Computed effects of substitutions in a minibinder against magnesium-dependent phosphatase-1

The target is magnesium-dependent phosphatase-1 from Dikarya, possibly a single domain of it: MPKLIAFDLDYTLWDLWIDTHVTGPLHRNKNTLNEVRDRHNDVICFYKQVPDILHRIRDAGVTIAAVSRTCAPNLARQALSLLLVPPKRGDADGKVLKAESFFDEMEIYPGSKLKHFKKIHERTGIPYDEMLFFDDEHRNSEVESLGVTFCLVRNGMDLQTFEKGLAEWRSRHPVKVVEDPAGDADD
The starting minibinder, which is the first incumbent, has 63 residues: MLEKIIEDILDQFRRFLKFLYEYVKEVLGSKLSHHEKRDLIKRVAKRAWKRFQNDVKDILEDN

Predicted complex (target, then binder):
């Protein structure tokens, strides 16, 4: 596992462009899971498998970041503050958490994502080569110039895409040989 | 090989057209009134065009 996994928002975690389709303010009907609505009652929700992915990353103790260049940063933050993440599969009595509680880092504002990742690096001290980034736009692969592993999302985040990104990161970061008194080596 | 700038702009334009086509199709198939459909399409099309303009500006400033 990398030390940080970052996600774009639009067409990566939810099936829309929040600065285009959505008109604020946003609201949630009481405790409805994975559903927020805008002024016109249009739905914002995570892709079906996103909750399980978020739980899996958090349970592994890995830092989760939101990295978005949306022109509507306040709407994006509001959506994350209102969305309720379903409990882990098989734990129906588990605690229901706000989506924002999963994101240890948030960089949500227009512009090249090089700036977003530089700020995360400066704030966390996490090396770029310990960062895995999922995004639906190929142009954002420019973050690889910093050492971040980029994984293109084609049809929204799902478990298959998540495993593909992990495998790509592992292939670039083979297990390093550790010097110790026993002299064990494995690479 | 085509310049990276041109290809990036064309890619953003294709994304704009795809988004607009899918959104208009959804709205026209809805139970909304004629006036509601027109107002939604006009508003969202204007926002999508502004998003495309910002994407072009970003591409030009990055190169």
């Amino acid at each position: 596992m990398p030390k940080l996994i970052a996600f774009d928002l639009d067409y990566t975690l939810w099936d829309l462009w929040i600065d285009t389709h959505v008109t604020g303010p946003l609201h949630r009907n009481k405790n409805t899971l994975n559903e927020v609505r805008d002024r016109h009652n249009d739905v914002i929700c995570f892709y079906k498998q996103v909750p399980d992915i978020l739980h899996r990353i958090r349970d592994a103790g890995v830092t989760i970041a939101a990295v978005s260049r949306t022109c509507a940063p306040n709407l994006a933050r509001q959506a994350l503050s209102l969305l309720l993440v379903p409990p882990k599969r098989g734990d129906a009595d588990g605690k229901v958490l706000k989506a924002e509680s999963f994101f240890d880092e948030m960089e949500i504002y227009p512009g090249s994502k090089l700036k977003h990742f530089k700020k995360i690096h400066e704030r966390t001290g996490i090396p770029y080569d310990e960062m895995l980034f999922f995004d639906d736009e190929h142009r954002n692969s420019e973050v690889e110039s910093l050492g971040v592993t980029f994984c293109l999302v084609r049809n929204g985040m799902d478990l298959q895409t998540f495993e593909k990104g992990l495998a790509e990161w592992r292939s670039r970061h083979p297990v390093k040989v550790v010097e110790d008194p026993a002299g064990d080596a494995d690479d | 090989m085509l310049e990276k700038i041109i290809e990036d702009i064309l890619d953003q334009f294709r994304r704009f057209l795809k988004f607009l086509y899918e959104y208009v199709k959804e709205v026209l198939g809805s139970k909304l009134s004629h006036h509601e459909k027109r107002d939604l399409i006009k508003r969202v099309a204007k926002r999508a065009w502004k998003r495309f303009q910002n994407d072009v500006k970003d591409i030009l400033e990055d190169n």
Every structure and every effect on binding reported here is computed, and none has been measured.

The first mutant carries Y23I, on the binder's first helix, and its predicted affinity decreases. In the incumbent, Tyr23 lies against the target's loop residue His21. With isoleucine the model no longer places the side chain with confidence. Losing an aromatic partner for the histidine is a likely reason. The incumbent stays.

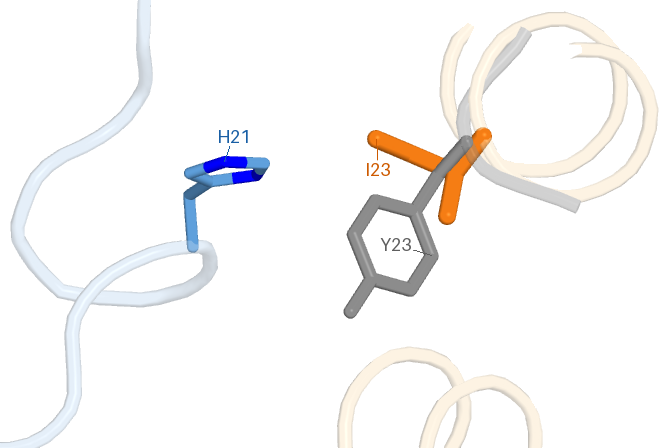
Close-up of Y23I, with the old side chain in gray, the new one in orange and the target's His21 in blue. These views use one predicted model apiece and draw its polar contacts as dashes; some don't hold up in repeat predictions, and the text doesn't count them.

The next mutant tests D62Y, near the end of the binder's second helix; predicted affinity is essentially unchanged. Asp62 sits close to the target's Glu142, where two negative charges should repel. Tyr62 removes that clash and rests on the target's Ser112 instead, yet the exchange brings no visible benefit. The incumbent is retained.

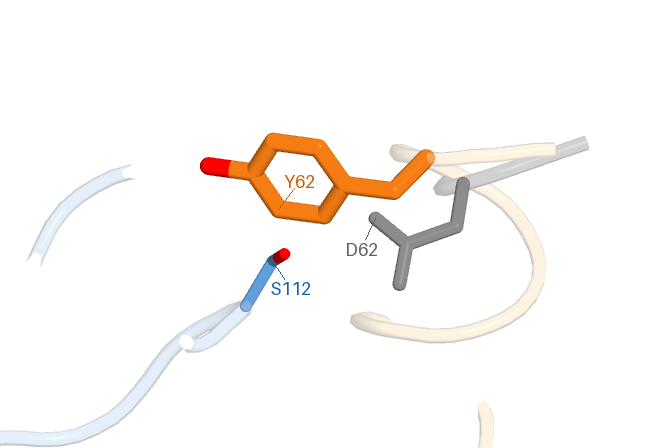
Close-up of D62Y beside the target's Ser112.

Substitution R15F, on the first helix, follows, and with it predicted affinity decreases. Arg15 packs against the target's Trp17 and Glu137 and forms salt bridges with Asp136 and Glu137. Phenylalanine cannot form those salt bridges, which may contribute, but its position is not modelled confidently, so the cause remains open. The incumbent does not change.

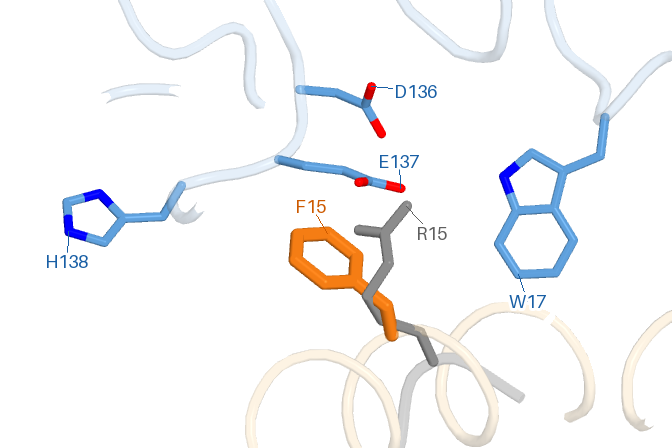
Close-up of R15F, with the target's Trp17, Asp136, Glu137 and His138.

R15N and R47A are then made together, and predicted affinity decreases again. Besides the Arg15 contacts just described, the incumbent has Arg47 on the second helix, which packs on the target's Thr20 and hydrogen-bonds to Thr23 and to the backbone of Val22. Neither replacement is placed reliably. Both are smaller and uncharged, a plausible handicap, but the pair cannot be separated. The incumbent stands.

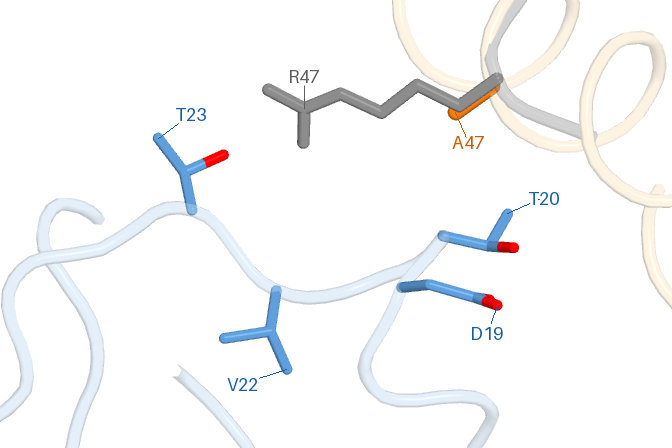
Close-up of R47A, laid onto the earlier design's pose, with the target's Asp19, Thr20, Val22 and Thr23.

The mutant with R51H and D58E, both on the second helix, shows an increase in predicted affinity and becomes the incumbent. Arg51 had salt bridges to the target's Asp10, Asp19 and Glu137 and packed on Trp17; His51 keeps the tryptophan and hydrogen-bonds to Asp19. Glu58 preserves Asp58's salt bridge to the target's Arg69, packs on that residue and adds a hydrogen bond to the backbone of Gly111. The extra length of glutamate probably helps it reach both. There are costs: Arg47 loses its bond to the Val22 backbone, and the binder's Asp55 now sits near the target's Glu137, a like charge. The shares of the two substitutions are unknown.

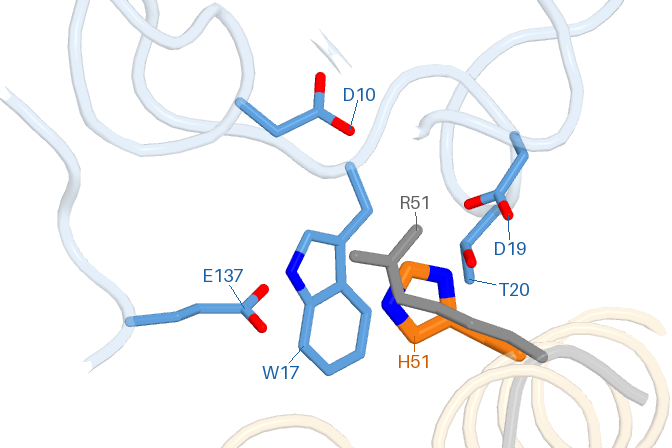
Close-up of R51H, with the target's Asp10, Trp17, Asp19, Thr20 and Glu137.

With I59L, also on the second helix, predicted affinity decreases. Ile59 packs on the target's Arg139, whereas Leu59 finds no lasting contact. Nearby, Glu58 no longer packs on the target's Arg69, and Asp62 loses a salt bridge to Arg69 and its contact with Ser112. Since leucine matches isoleucine in size and greasiness, side-chain shape seems the likelier issue. The incumbent remains.

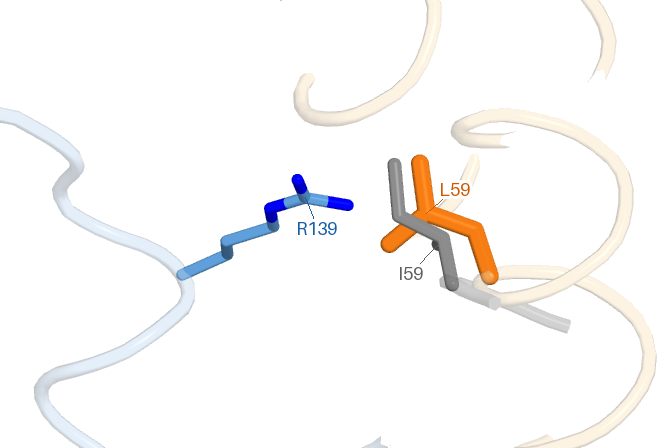
Close-up of I59L beside the target's Arg139.

R15M and R47M are combined in the next mutant, for which predicted affinity decreases sharply. In the incumbent, Arg15 packs on the target's Trp17 and Glu137 and bonds to Asp136 through both a salt bridge and its backbone; Arg47 packs on Thr20 and hydrogen-bonds to Thr23 and the Thr20 backbone. Neither methionine settles into a trustworthy position. Methionine offers no charge to replace these polar contacts, a probable factor, though the two losses are not separated. The incumbent is kept.

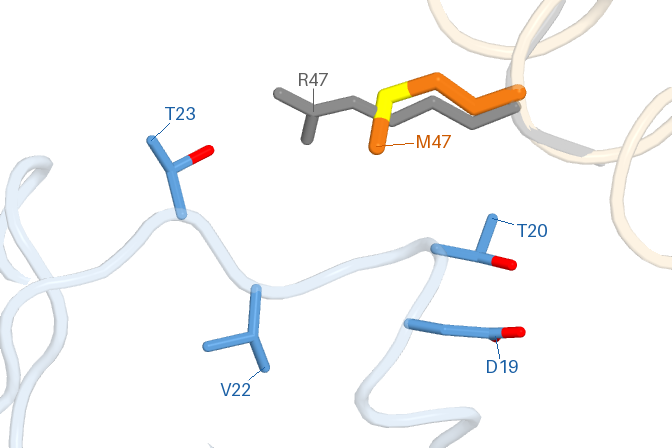
Close-up of R47M, laid onto the earlier design's pose, with the target's Asp19, Thr20, Val22 and Thr23.

Next comes L40R, at the start of the interface on the second helix, and predicted affinity increases, giving a new incumbent. Leu40 had no stable partner. Arg40 packs on the target's His40, hydrogen-bonds to that residue's backbone and forms a salt bridge with Asp42. Placing a positive charge by an aspartate is a sensible explanation. Arg47 also regains its bond to the Val22 backbone, and Glu58 gains a salt bridge to the target's Arg139, while Glu58's packing on Arg69 and Asp62's on Ser112 disappear.

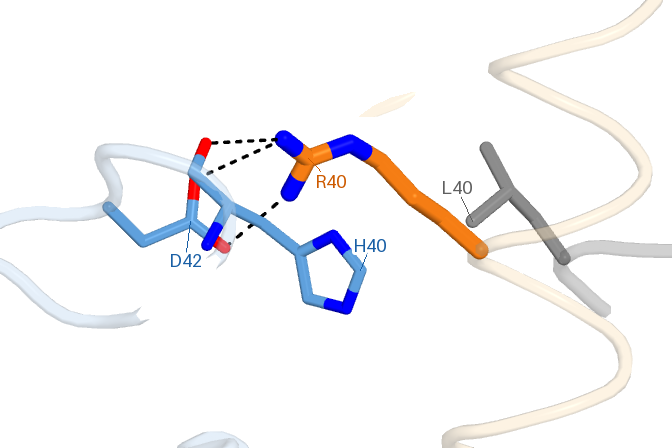
Close-up of L40R, with the target's His40 and Asp42.

V44F, one helical turn further on, also sees predicted affinity increase, and it is carried forward. Val44 just grazes the target's Thr20; Phe44 packs on both Thr20 and His21. The larger aromatic surface probably accounts for the gain, even though the binder's Phe19 gives up its own contact with Thr20.

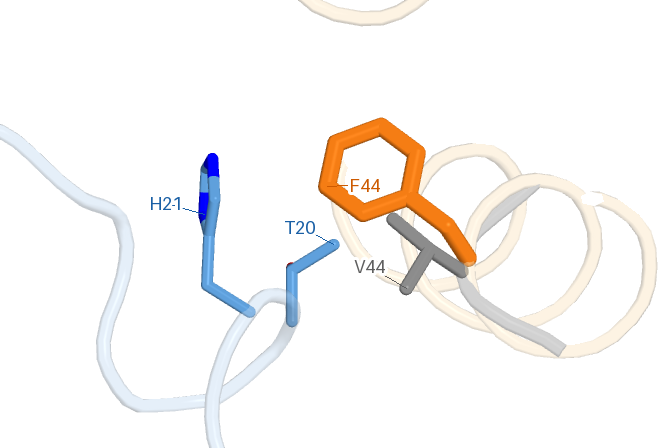
Close-up of V44F, with the target's Thr20 and His21.

D8L and F19V, both on the first helix, are introduced together; predicted affinity increases, and this mutant becomes the incumbent. Leu8 makes only slight contact with the target's Arg139, where Asp8 had no steady partner. Val19 packs on Tyr11 and Trp17, just as Phe19 did, and Arg15 gains packing on Trp17. These small shifts hardly explain the improvement, and neither substitution can be credited alone.

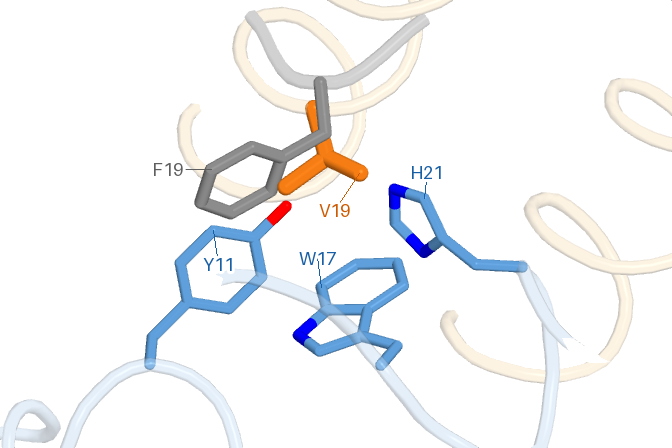
Close-up of F19V, with the target's Tyr11, Trp17 and His21.

For D62E, predicted affinity stays about level. Asp62 offers only its unfavorable closeness to the target's Glu142. Glu62 reaches a salt bridge with Arg69, and packs on Ser112 and hydrogen-bonds to its backbone, but it too lies near Glu142. That remaining repulsion may offset the new contacts. The incumbent holds.

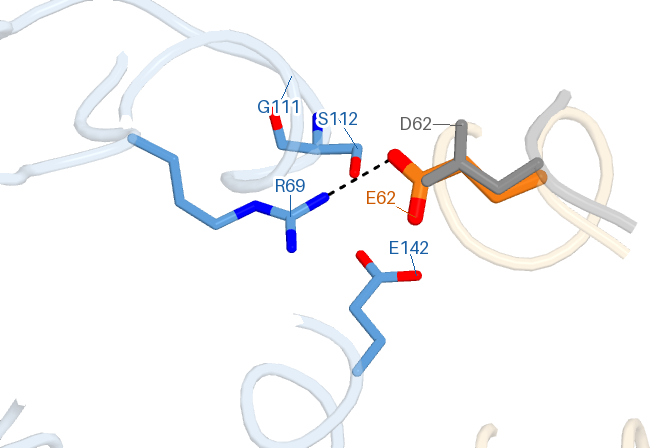
Close-up of D62E, with the target's Arg69, Gly111, Ser112 and Glu142.

The mutant pairing R15Y with H51V suffers a large decrease in predicted affinity. Tyr15 still packs on the target's Trp17 and Glu137 and hydrogen-bonds to Trp17, but the salt bridges to Asp136 and Glu137 are gone. Val51 touches Cys71 in place of His51's contacts with Trp17 and Asp19; valine cannot replace the histidine's hydrogen bond. The binder's Gln12 also loses its bond to Glu137, although Asp62 no longer crowds Glu142. Which substitution does more harm is unresolved, and the incumbent stays.

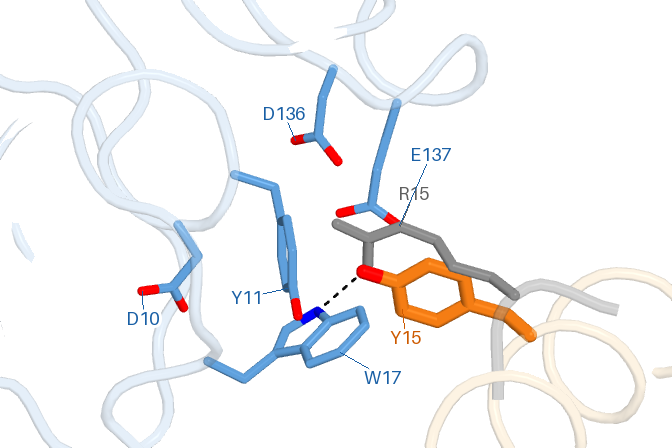
Close-up of R15Y, with the target's Asp10, Tyr11, Trp17, Asp136 and Glu137.

F16P, within the first helix, likewise brings a large decrease in predicted affinity. Phe16 only brushes the target's Trp17, and Pro16 actually packs on it, so local contact is not the problem. Gln12 loses its hydrogen bond to Glu137. Proline disrupts helices, and damage to the binder's own fold is the likeliest reason. The incumbent is unchanged.

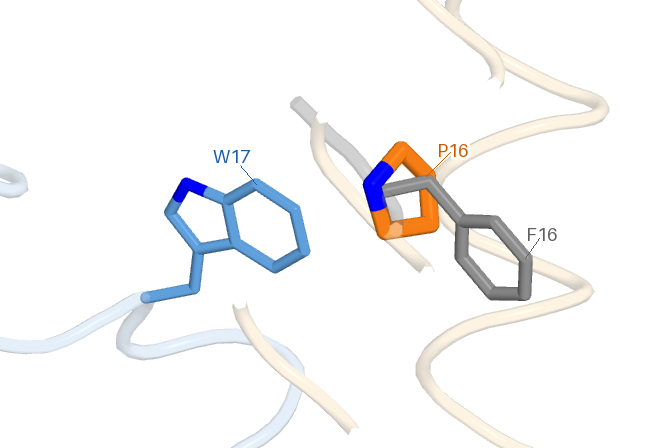
Close-up of F16P beside the target's Trp17.

When R15M is made alone, predicted affinity barely moves. Arg15's salt bridges to the target's Asp136 and Glu137 vanish, while Met15 packs on Tyr11 and Trp17. Greasy contact with these aromatic residues may compensate for the lost charge, at least in this version of the binder. The incumbent remains in place.

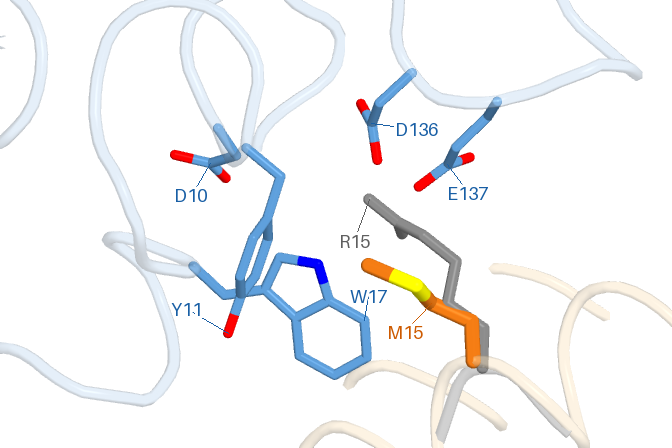
Close-up of R15M, with the target's Tyr11, Asp10, Trp17, Asp136 and Glu137.

R43Y and E58Q, both on the second helix, form the next mutant, and its predicted affinity decreases. Arg43 packs on the target's His40; Tyr43 instead hydrogen-bonds to Thr23. Glu58 has salt bridges to Arg69 and Arg139 and a bond to the Gly111 backbone, of which Gln58 keeps only a hydrogen bond to Arg69. Loss of negative charge between two arginines may well matter, but R43Y clouds the picture. New bonds from Arg47 to the backbones of Asp19 and Thr20 do not rescue the mutant, and the incumbent stays.

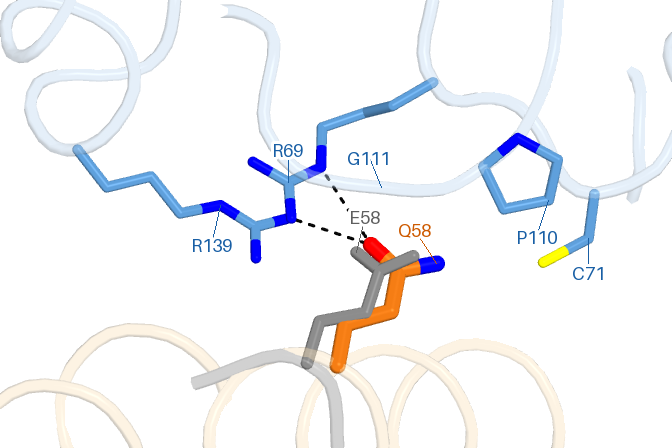
Close-up of E58Q, with the target's Arg69, Cys71, Pro110, Gly111 and Arg139.

F44Y and R47E come together, and predicted affinity decreases by a large margin. Tyr44 packs on the target's His21 and hydrogen-bonds to it, but gives up Thr20. Glu47 scarcely meets Thr20 and loses Arg47's bonds to Thr23 and the Val22 backbone; reversing the charge is a plausible cause, though not an isolated one. Elsewhere, Tyr23 leaves His21, Arg43 leaves His40 and His51 loses its bond to Asp19. New hydrogen bonds from the binder's Lys18 to Asn155 and the Arg154 backbone do not make up for this. The incumbent is kept.

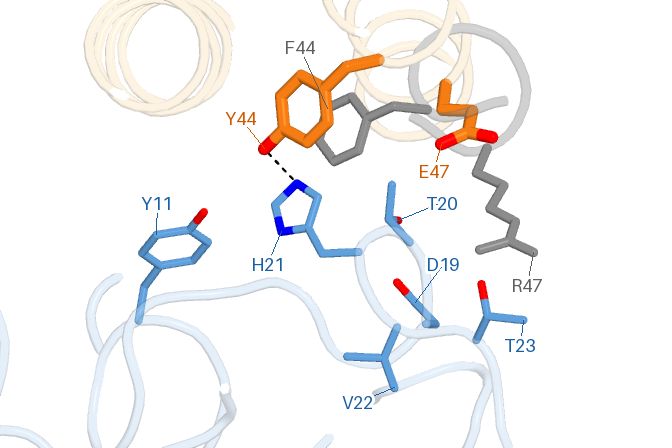
Close-up of R47E and F44Y, with the target's Tyr11, Asp19, Thr20, His21, Val22 and Thr23.

The best design overall is therefore the one that gained D8L and F19V, which also carries R51H, D58E, L40R and V44F. Its predicted affinity is far above that of the starting design, and its interface is modelled with confidence: MLEKIIELILDQFRRFLKVLYEYVKEVLGSKLSHHEKRDRIKRFAKRAWKHFQNDVKEILEDN

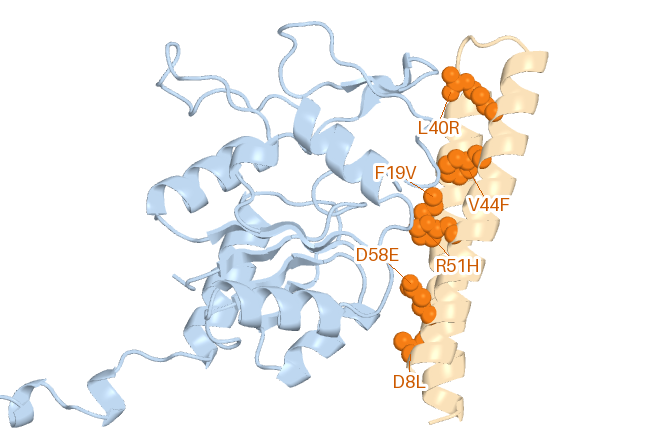
The whole final complex, with the target in pale blue, the binder in pale orange and the side chains that differ from the start as orange spheres.

The predictions favor a binder that matches this target's mix of charged and aromatic loops. Arginine at position 40 suits His40 and Asp42, and phenylalanine at 44 covers Thr20 and His21 better than valine; both gains were seen in isolation. Tyrosine at 23, facing His21, is preferred to isoleucine, and isoleucine at 59 to leucine. Position 47 appears to want arginine for Thr20, Val22 and Thr23: alanine, methionine and glutamate all accompany losses, but always beside another change. Glutamate at 58, between Arg69 and Arg139, and histidine at 51, near Trp17 and Asp19, are also favored, with the same reservation.

Position 15 is more forgiving than it first appears. Arginine serves well near Asp136 and Glu137, and methionine is tolerated in the later design, but phenylalanine was worse in the starting one. Position 62 accepts aspartate, glutamate or tyrosine with little effect. What to avoid is proline inside the first helix and, more tentatively, trading the charged side chains at 47 and 58 for ones that cannot keep their polar contacts.